Scientist: How does a nanobody grip a surface where greasy side chains lie among charges and exposed loop backbone? The target is a phosphoglycerate mutase from the Parcubacteria group: MRLYIDVMRHAHATKVPGVDDLYRPLSEMGISQALAARDRYRNEFEKIRLVLHSPAPRALCTAAIIIGEVRQPFINVDRLWTFRNQRFGNQQWQAFDKYGYELPKYLEDPVAAEAMHYFGSHAAIEVLNQMDLMLGLGDYDGDIVIVAGHAVCSNFLAFHLSGKQDDNVFKIALAETRRLRLVFEDGKYVGIAKDDH

The starting nanobody, numbered sequentially along its chain, is: QVQLVETGGGLVQPGGSLRLSCTASGFTISGYDMTWYRQAPGKQRELVAVISSAGGSTNYTDSVRGRFTISRDNTKNMVYLQMNSLKPEDTAVYYCNVRFSKSWGQGTQVTVSS

Computed backbone of the complex, before any changes:
Amino acid sequence: MRLYIDVMRHAHATKVPGVDDLYRPLSEMGISQALAARDRYRNEFEKIRLVLHSPAPRALCTAAIIIGEVRQPFINVDRLWTFRNQRFGNQQWQAFDKYGYELPKYLEDPVAAEAMHYFGSHAAIEVLNQMDLMLGLGDYDGDIVIVAGHAVCSNFLAFHLSGKQDDNVFKIALAETRRLRLVFEDGKYVGIAKDDH
Amino acid sequence: QVQLVETGGGLVQPGGSLRLSCTASGFTISGYDMTWYRQAPGKQRELVAVISSAGGSTNYTDSVRGRFTISRDNTKNMVYLQMNSLKPEDTAVYYCNVRFSKSWGQGTQVTVSS
């Protein structure tokens, strides 16, 4: 059986004075981006089995606008955003402040890389656990699991979902609403789908 | 025909150790990531540990990280879980499987009790 995991970057969000960064809403541009992104799933809506999203509303809203369906489970996965370890959480925030979306800079800085791999490792376990709970209920051939998250974080998550074997996930800078499509055949990771970054 | 048989469970005191074994038949594990799961009474099955197909990469849930070690022997078609510093919260039936499997073995019972 073939399974796809789409690790997706949320659409454009805006800052609201006095509001915690976690709760930044989608901007008008972000809503337009997500609406346009529906075309990428036009012939696959019935294949979407599960949506996992970070606790950030912008991640949830991006996925909800794109698929438009109300019959799939949407499950919050705190690990797609939250930092359970104070040291690594501080290092991750410092890397965000320093490098923003410049993915190669995270890989070049051992402190940032360590924190991001800590994130990716813990996020991947939680994603896999949620998927096992849902996929154990039936046939999933050709099904898609959406994981709606954040720039840079999504690349590290994808690396860990591959079993730490596919460095090609780091060669792709995700634009807003774009995804890395990870391909599994009978539970075996086989690579990134060629298109749609 | 595909079969996974878990062994090595038992009763152990808190702080003790157990080594679980998983024997696969009907397929070769060498191409697959292998996973240990556990299910405590009244709870859903949860992922415990993952090991990559080549054996070079492992990952663990937070509750067992640093205490449990997953390993594999592809020549024997076996997967192992070394469980150290066992706690009552580790009491469960333990299962091994390939990722995203539809079918399960009987598992092996681990009971940690004083």
């Amino acid at each position: 059986m073939r399974l796809y995991i789409d690790v997706m970057r949320h659409a454009h969000a805006t800052k609201v004075p006095g509001v915690d960064d976690l709760y930044r809403p989608l901007s008008e541009m972000g809503i337009s981006q997500a609406l346009a992104a529906r075309d990428r799933y036009r012939n696959e809506f019935e294949k979407i089995r599960l949506v996992l999203h970070s606790p950030a509303p912008r991640a949830l809203c991006t996925a909800a606008i794109i698929i438009g369906e109300v019959r799939q489970p949407f499950i919050n996965v705190d690990r797609l955003w939250t930092f359970r370890n104070q040291r690594f959480g501080n290092q991750q925030w410092q890397a965000f402040d320093k490098y923003g979306y410049e993915l190669p800079k995270y890989l070049e800085d051992p402190v940032a890389a360590e924190a991001m791999h800590y994130f990716g490792s813990h996020a991947a376990i939680e994603v896999l656990n949620q998927m096992d709970l849902m996929l154990g209920l039936g046939d999933y051939d050709g099904d898609i699991v959406i994981v709606a998250g954040h720039a840079v974080c999504s690349n590290f998550l994808a690396f860990h979902l591959s079993g730490k074997q596919d460095d090609n996930v780091f060669k792709i800078a995700l634009a807003e609403t774009r995804r890395l499509r990870l391909v599994f055949e009978d539970g075996k990771y086989v690579g990134i789908a060629k298109d749609d970054h | 025909q595909v079969q996974l048989v878990e062994t090595g469970g038992g009763l152990v005191q808190p702080g003790g150790s157990l080594r679980l074994s998983c024997t696969a038949s009907g397929f070769t594990i060498s191409g697959y990531d292998m996973t240990w799961y556990r299910q405590a009474p009244g709870k859903q099955r949860e992922l415990v540990a993952v090991i990559s197909s080549a054996g070079g990469s492992t990952n663990y849930t937070d509750s067992v990280r640093g205490r449990f070690t997953i390993s594999r022997d592809n020549t024997k078609n076996m997967v192992y879980l070394q469980m150290n510093s066992l706690k009552p919260e580790d009491t469960a039936v333990y299962y091994c499987n390939v990722r995203f499997s539809k079918s399960w073995g009987q598992g092996t019972q681990v009971t940690v009790s004083s």

Colleague: It has to cover the greasy parts while giving buried polar groups partners. The structures and outcomes here are all computed, not measured.

Scientist: What does the binder's Gly55→Asn do to complex formation?

Colleague: It is predicted to favour it. Gly55, in CDR2, has no steady contact, whereas asparagine's amide can reach exposed backbone, and it hydrogen-bonds to that of target Lys164. The mutation is kept.

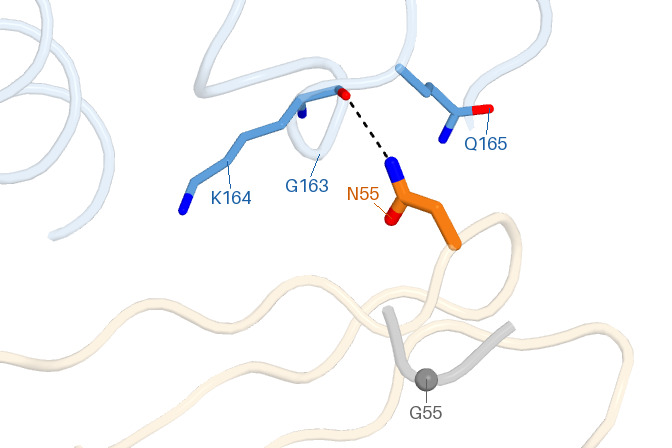
Gly55→Asn near target Gly163, Lys164 and Gln165, with the old residue gray, the new orange and the target blue. Only one of the repeated predictions is pictured each time, with dashes for its possible hydrogen bonds; the discussion ignores those that don't recur across predictions.

Scientist: With Asp33→Phe, is binding tightened or loosened?

Colleague: Loosened, the prediction says. In CDR1, Asp33 has no lasting contact. The ring meets target Ser162, Gly163 and Tyr189, but binder Lys102 leaves target Met1 and Gly138. Asp33 stays.

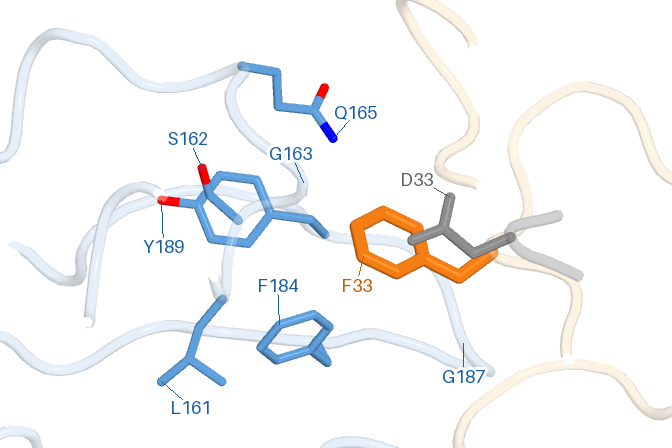
Asp33→Phe near target Ser162, Gly163 and Tyr189.

Scientist: After Ser52→Ile, does binding go down?

Colleague: No, predicted binding rises sharply. This CDR2 serine only grazes target Gly163 and Gln165. Isoleucine rests against both, and binder Asn55 gains a hydrogen bond to the Gly163 backbone. The larger, nonpolar side chain probably fills a gap. It joins Asn55 in the best design so far.

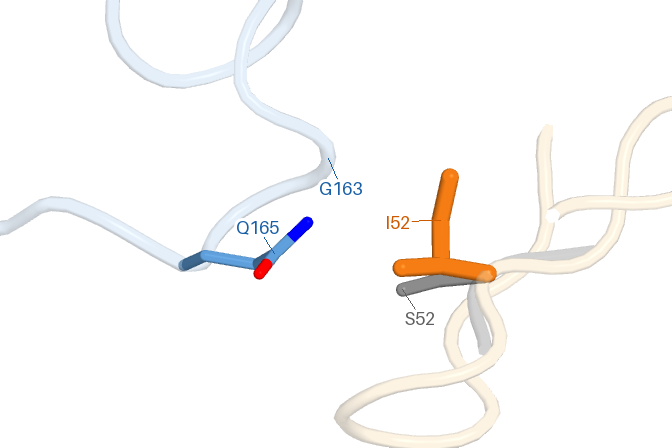
Ser52→Ile beside target Gly163 and Gln165.

Scientist: How would Asp33→Phe change the interaction now?

Colleague: It is expected to weaken it greatly. Asp33 now brushes target Gly187 and Lys188. Phenylalanine reaches target Gly163, Phe184 and Tyr189, but binder Asn55 loses its Lys164 bond and binder Phe100 leaves target Leu128. The ring seems to unsettle its neighbours, and is dropped again.

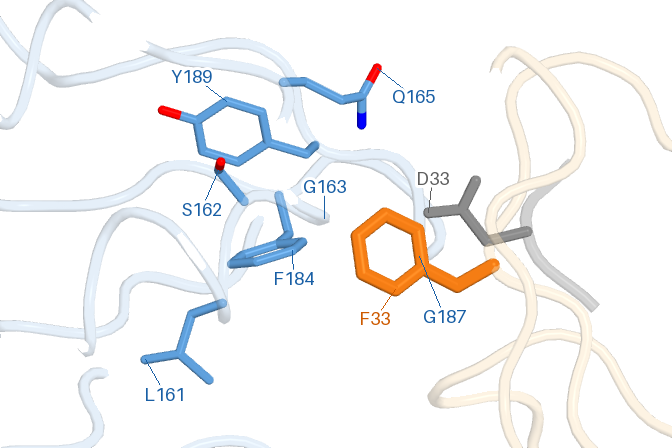
Asp33→Phe near target Gly163, Phe184 and Tyr189.

Scientist: What is the prediction for Ser57→Pro?

Colleague: Complex formation is strongly disfavoured. Ser57, in CDR2, now hydrogen-bonds to the backbone of target Gly163. Proline cannot donate such a bond and constrains the loop, though no reliable pose emerges to show which matters.

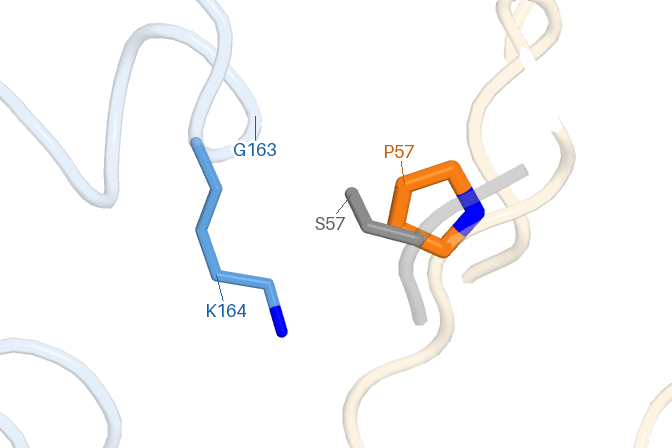
Ser57→Pro near target Gly163 and Lys164.

Scientist: Does Phe100→Gln tighten or loosen binding?

Colleague: It loosens it greatly, by the look of the prediction. In CDR3, Phe100 nestles among target Leu3, Leu128, Met131, Phe184 and Gly187, while its backbone bonds to target Tyr140. Glutamine yields no trustworthy pose, presumably because a polar amide suits that greasy hollow poorly.

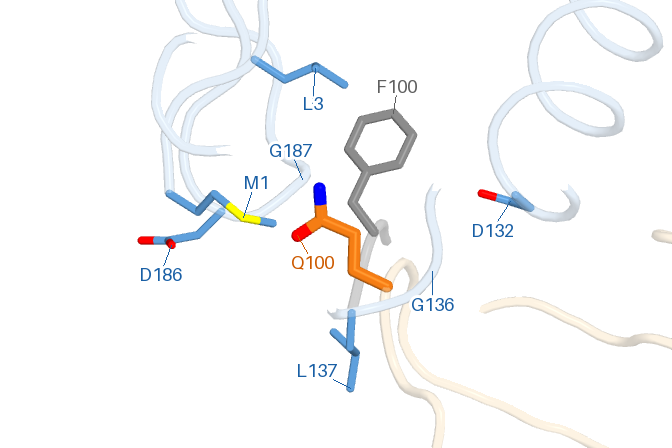
Phe100→Gln near target Leu3, Asp132 and Gly187.

Scientist: Does binding go down with Phe100→Asn?

Colleague: Yes, predicted binding falls steeply. Again the complex cannot be placed with confidence. The shorter amide likewise lacks the ring's broad nonpolar face, so Phe100 stays.

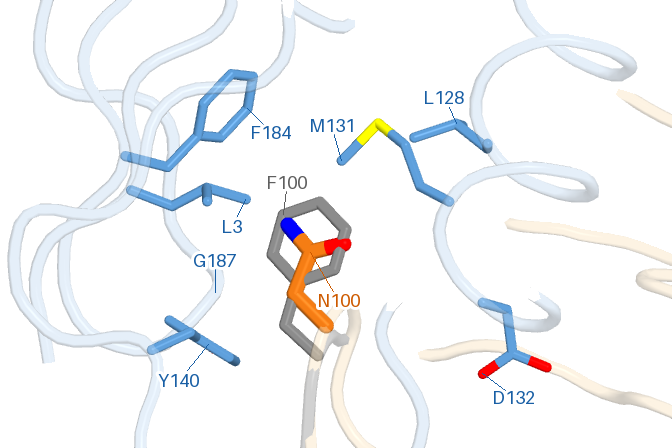
Phe100→Asn near target Leu3, Leu128, Met131 and Phe184.

Scientist: How would Ser57→Trp affect the interaction?

Colleague: It is predicted to weaken it. Tryptophan leans on target Gly163 and Lys164 but gives up serine's hydrogen bond, and framework Leu47 and Arg65 lose contacts with target Leu128 and Ser121, respectively. Taken with proline, this suggests a small donor belongs here.

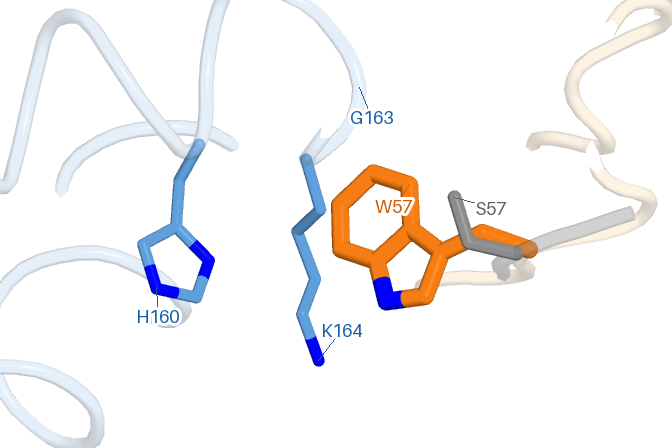
Ser57→Trp beside target Gly163 and Lys164.

Scientist: What does Asn59→Ile do to complex formation?

Colleague: It is predicted to disfavour it strongly. Asn59, in CDR2, hydrogen-bonds to both the side chain and backbone of target Ser121, and touches target Ile125. Isoleucine keeps only the Ile125 contact, while binder Ile52 and Ala54 come away from target Gln165.

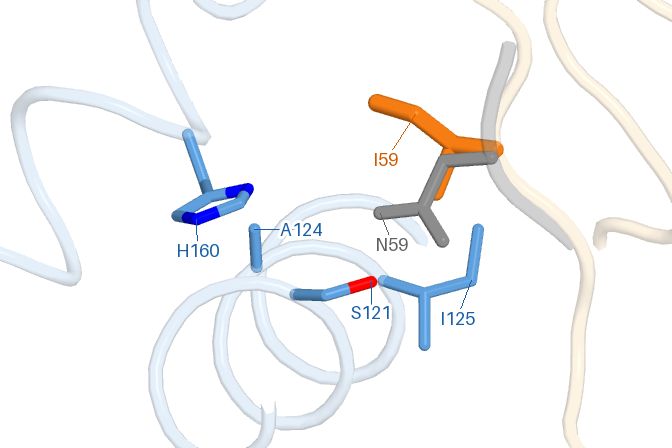
Asn59→Ile near target Ser121 and Ile125.

Scientist: Tighter or looser with Arg99→Tyr?

Colleague: Looser, as modelled. Arg99, in CDR3, lies against target Leu128. Tyrosine retains that and adds target Gly187, but neighbouring Phe100 trades target Tyr140 and Phe184 for Asp132. The new ring may push it out of its seat. Arg99 remains for the next trial.

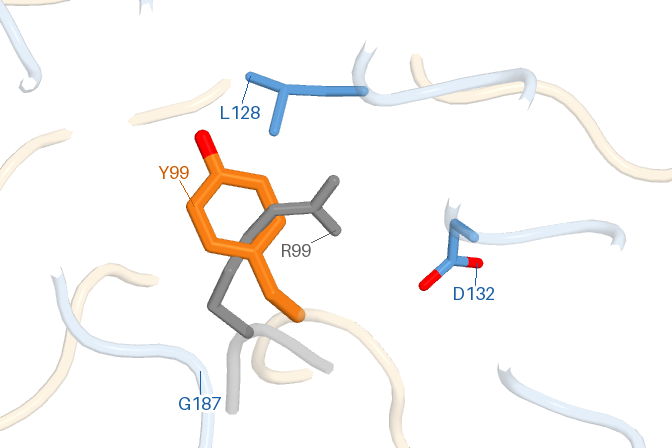
Arg99→Tyr near target Leu128, Asp132 and Gly187.

Scientist: Does Asn59→Lys bring binding down?

Colleague: Yes, a long way in the prediction. Lysine abandons target Ser121 for a salt bridge with target Asp132, and the binder shifts. Framework Tyr37 loses Asp132, and framework Gln44 loses target Leu133. The new charge pair apparently cannot repay those losses.

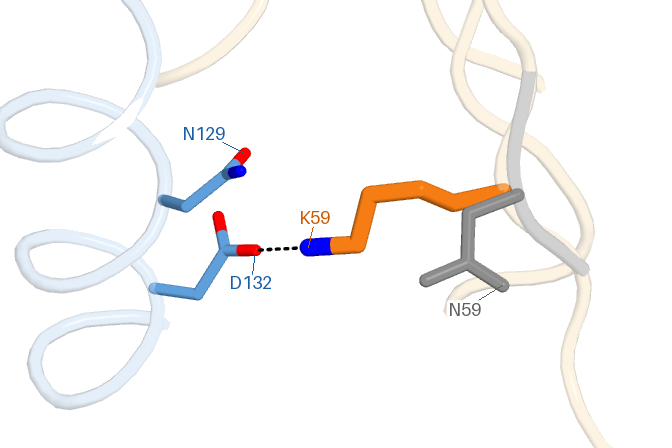
Asn59→Lys near target Asn129 and Asp132, with the old binder laid onto the new pose.

Scientist: And how would Asn59→Leu change things?

Colleague: It would greatly weaken the modelled interaction. Leucine touches target Ser121 but cannot hydrogen-bond through its side chain. All three replacements forfeit those bonds, which is probably why Asn59 holds its place.

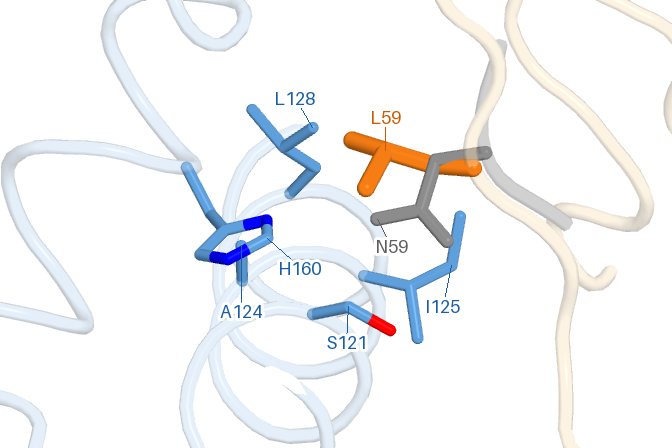
Asn59→Leu near target Ser121 and Ile125.

Scientist: What do you predict for Arg99→Leu?

Colleague: Complex formation is favoured. Leucine gives up the contact with target Leu128 and only skims target Gly187, but framework Arg45 gains a salt bridge with target Asp132. The benefit may be indirect, with one fewer positive charge near that acid. Leu99 enters the best design so far.

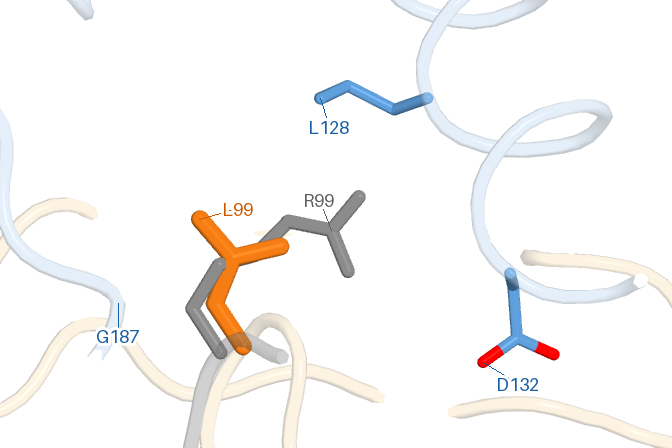
Arg99→Leu near target Leu128, Asp132 and Gly187.

Scientist: Is binding tightened or loosened by Asp33→His?

Colleague: Much loosened, going by the prediction. Asp33 makes only glancing contact with target Gly187, Lys188 and Tyr189, yet histidine leaves no dependable pose. As with phenylalanine, ring bulk or the lost negative charge could be responsible.

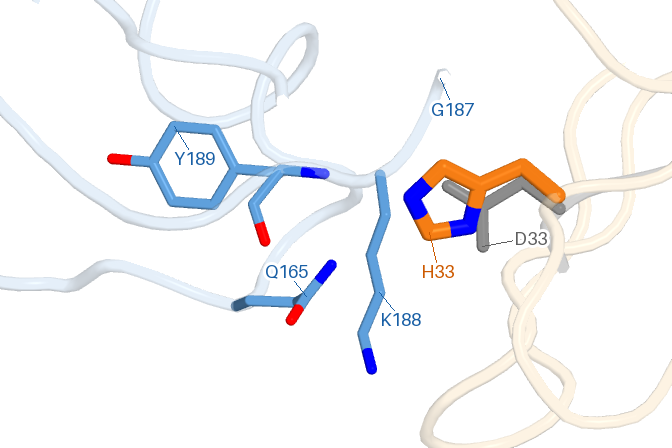
Asp33→His near target Gly187, Lys188 and Tyr189, with the variant laid onto the earlier design's pose.

Scientist: After Leu99→Thr, does binding drop?

Colleague: Yes, it is predicted to drop sharply. Threonine merely brushes target Asp186 and Gly187, but the pose moves and binder Phe100 loses target Leu135 and Phe184. As tyrosine also suggests, this position seems to govern how Phe100 sits. Leucine stays.

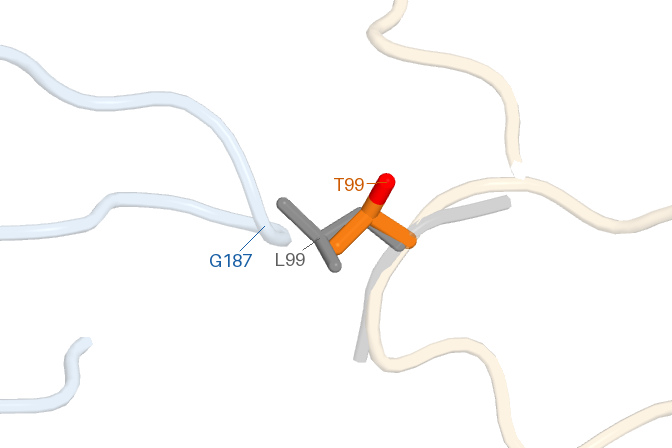
Leu99→Thr beside target Gly187.

Scientist: How would Gly31→Ser alter the interaction?

Colleague: It is expected to weaken it. Either residue at this CDR1 position hardly reaches target Lys188. Binder Arg45 loses its salt bridge to target Asp132, but the local contacts don't explain why. Gly31 is retained.

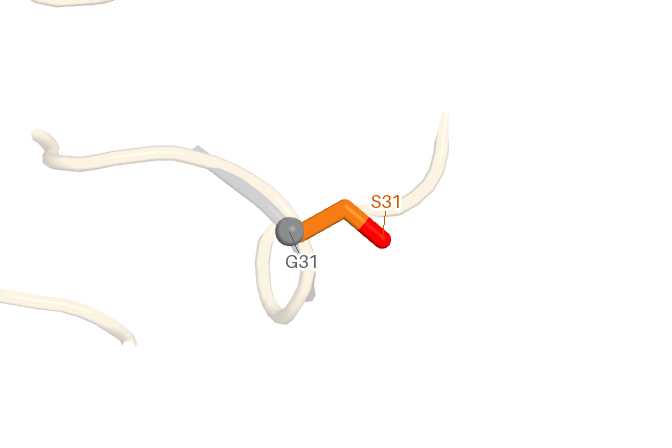
Gly31→Ser, with no target residue close enough to be drawn.

Scientist: What does Asn55→Lys do to complex formation?

Colleague: It is predicted to disfavour it strongly. Asn55 bonds to the backbone of target Gly163 and Lys164, whereas lysine just grazes Lys164. Losing those bonds is the likely cost, perhaps with repulsion between like charges.

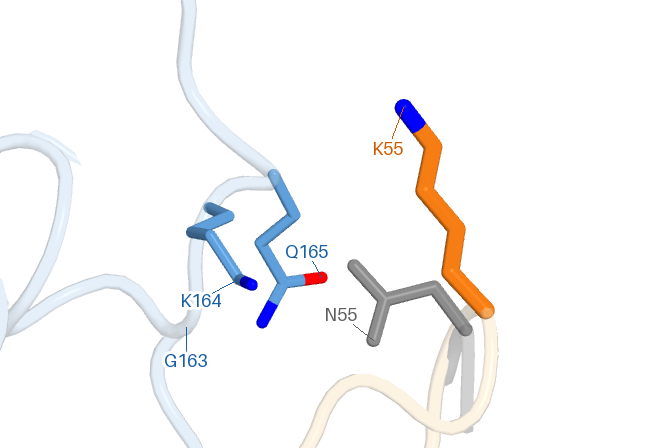
Asn55→Lys near target Gly163, Lys164 and Gln165.

Scientist: Which design is best overall?

Colleague: Ser52→Ile + Gly55→Asn + Arg99→Leu, with a confidently modelled interface and far better predicted binding than the start: QVQLVETGGGLVQPGGSLRLSCTASGFTISGYDMTWYRQAPGKQRELVAVIISANGSTNYTDSVRGRFTISRDNTKNMVYLQMNSLKPEDTAVYYCNVLFSKSWGQGTQVTVSS

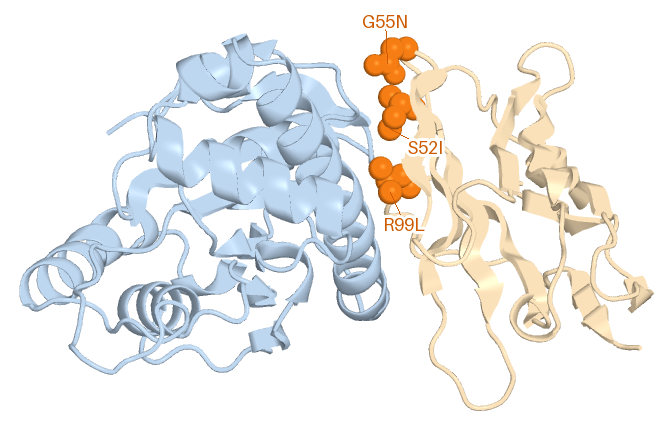
The whole final complex, with the target pale blue, the binder pale orange and the side chains that differ from the start as orange spheres.

Scientist: So what does this target want from a binder?

Colleague: The predictions favour a large nonpolar anchor, Phe100, in the target's hollow around Leu3, Leu128, Met131 and Phe184, with a medium aliphatic neighbour, Leu99. Along the target's loop from Gly163 to Gln165, they favour Ile52 for packing and compact hydrogen-bond donors, Asn55 and Ser57, for the backbone. Asn59 supplies an amide for target Ser121.

The framework contributes too, though no trial changes it: Leu47 covers target Ile125 and Leu128, while Arg45 and Asp62 pair with target Asp132 and Arg79, respectively.

On the binder, the predictions argue against rings at 33, 57 and 99, amides at 100, lysine at 55 or 59, aliphatic side chains at 59, proline at 57, threonine at 99 and serine at 31. Here, extra contact seems worthwhile when it leaves the anchor seated and the key hydrogen bonds intact.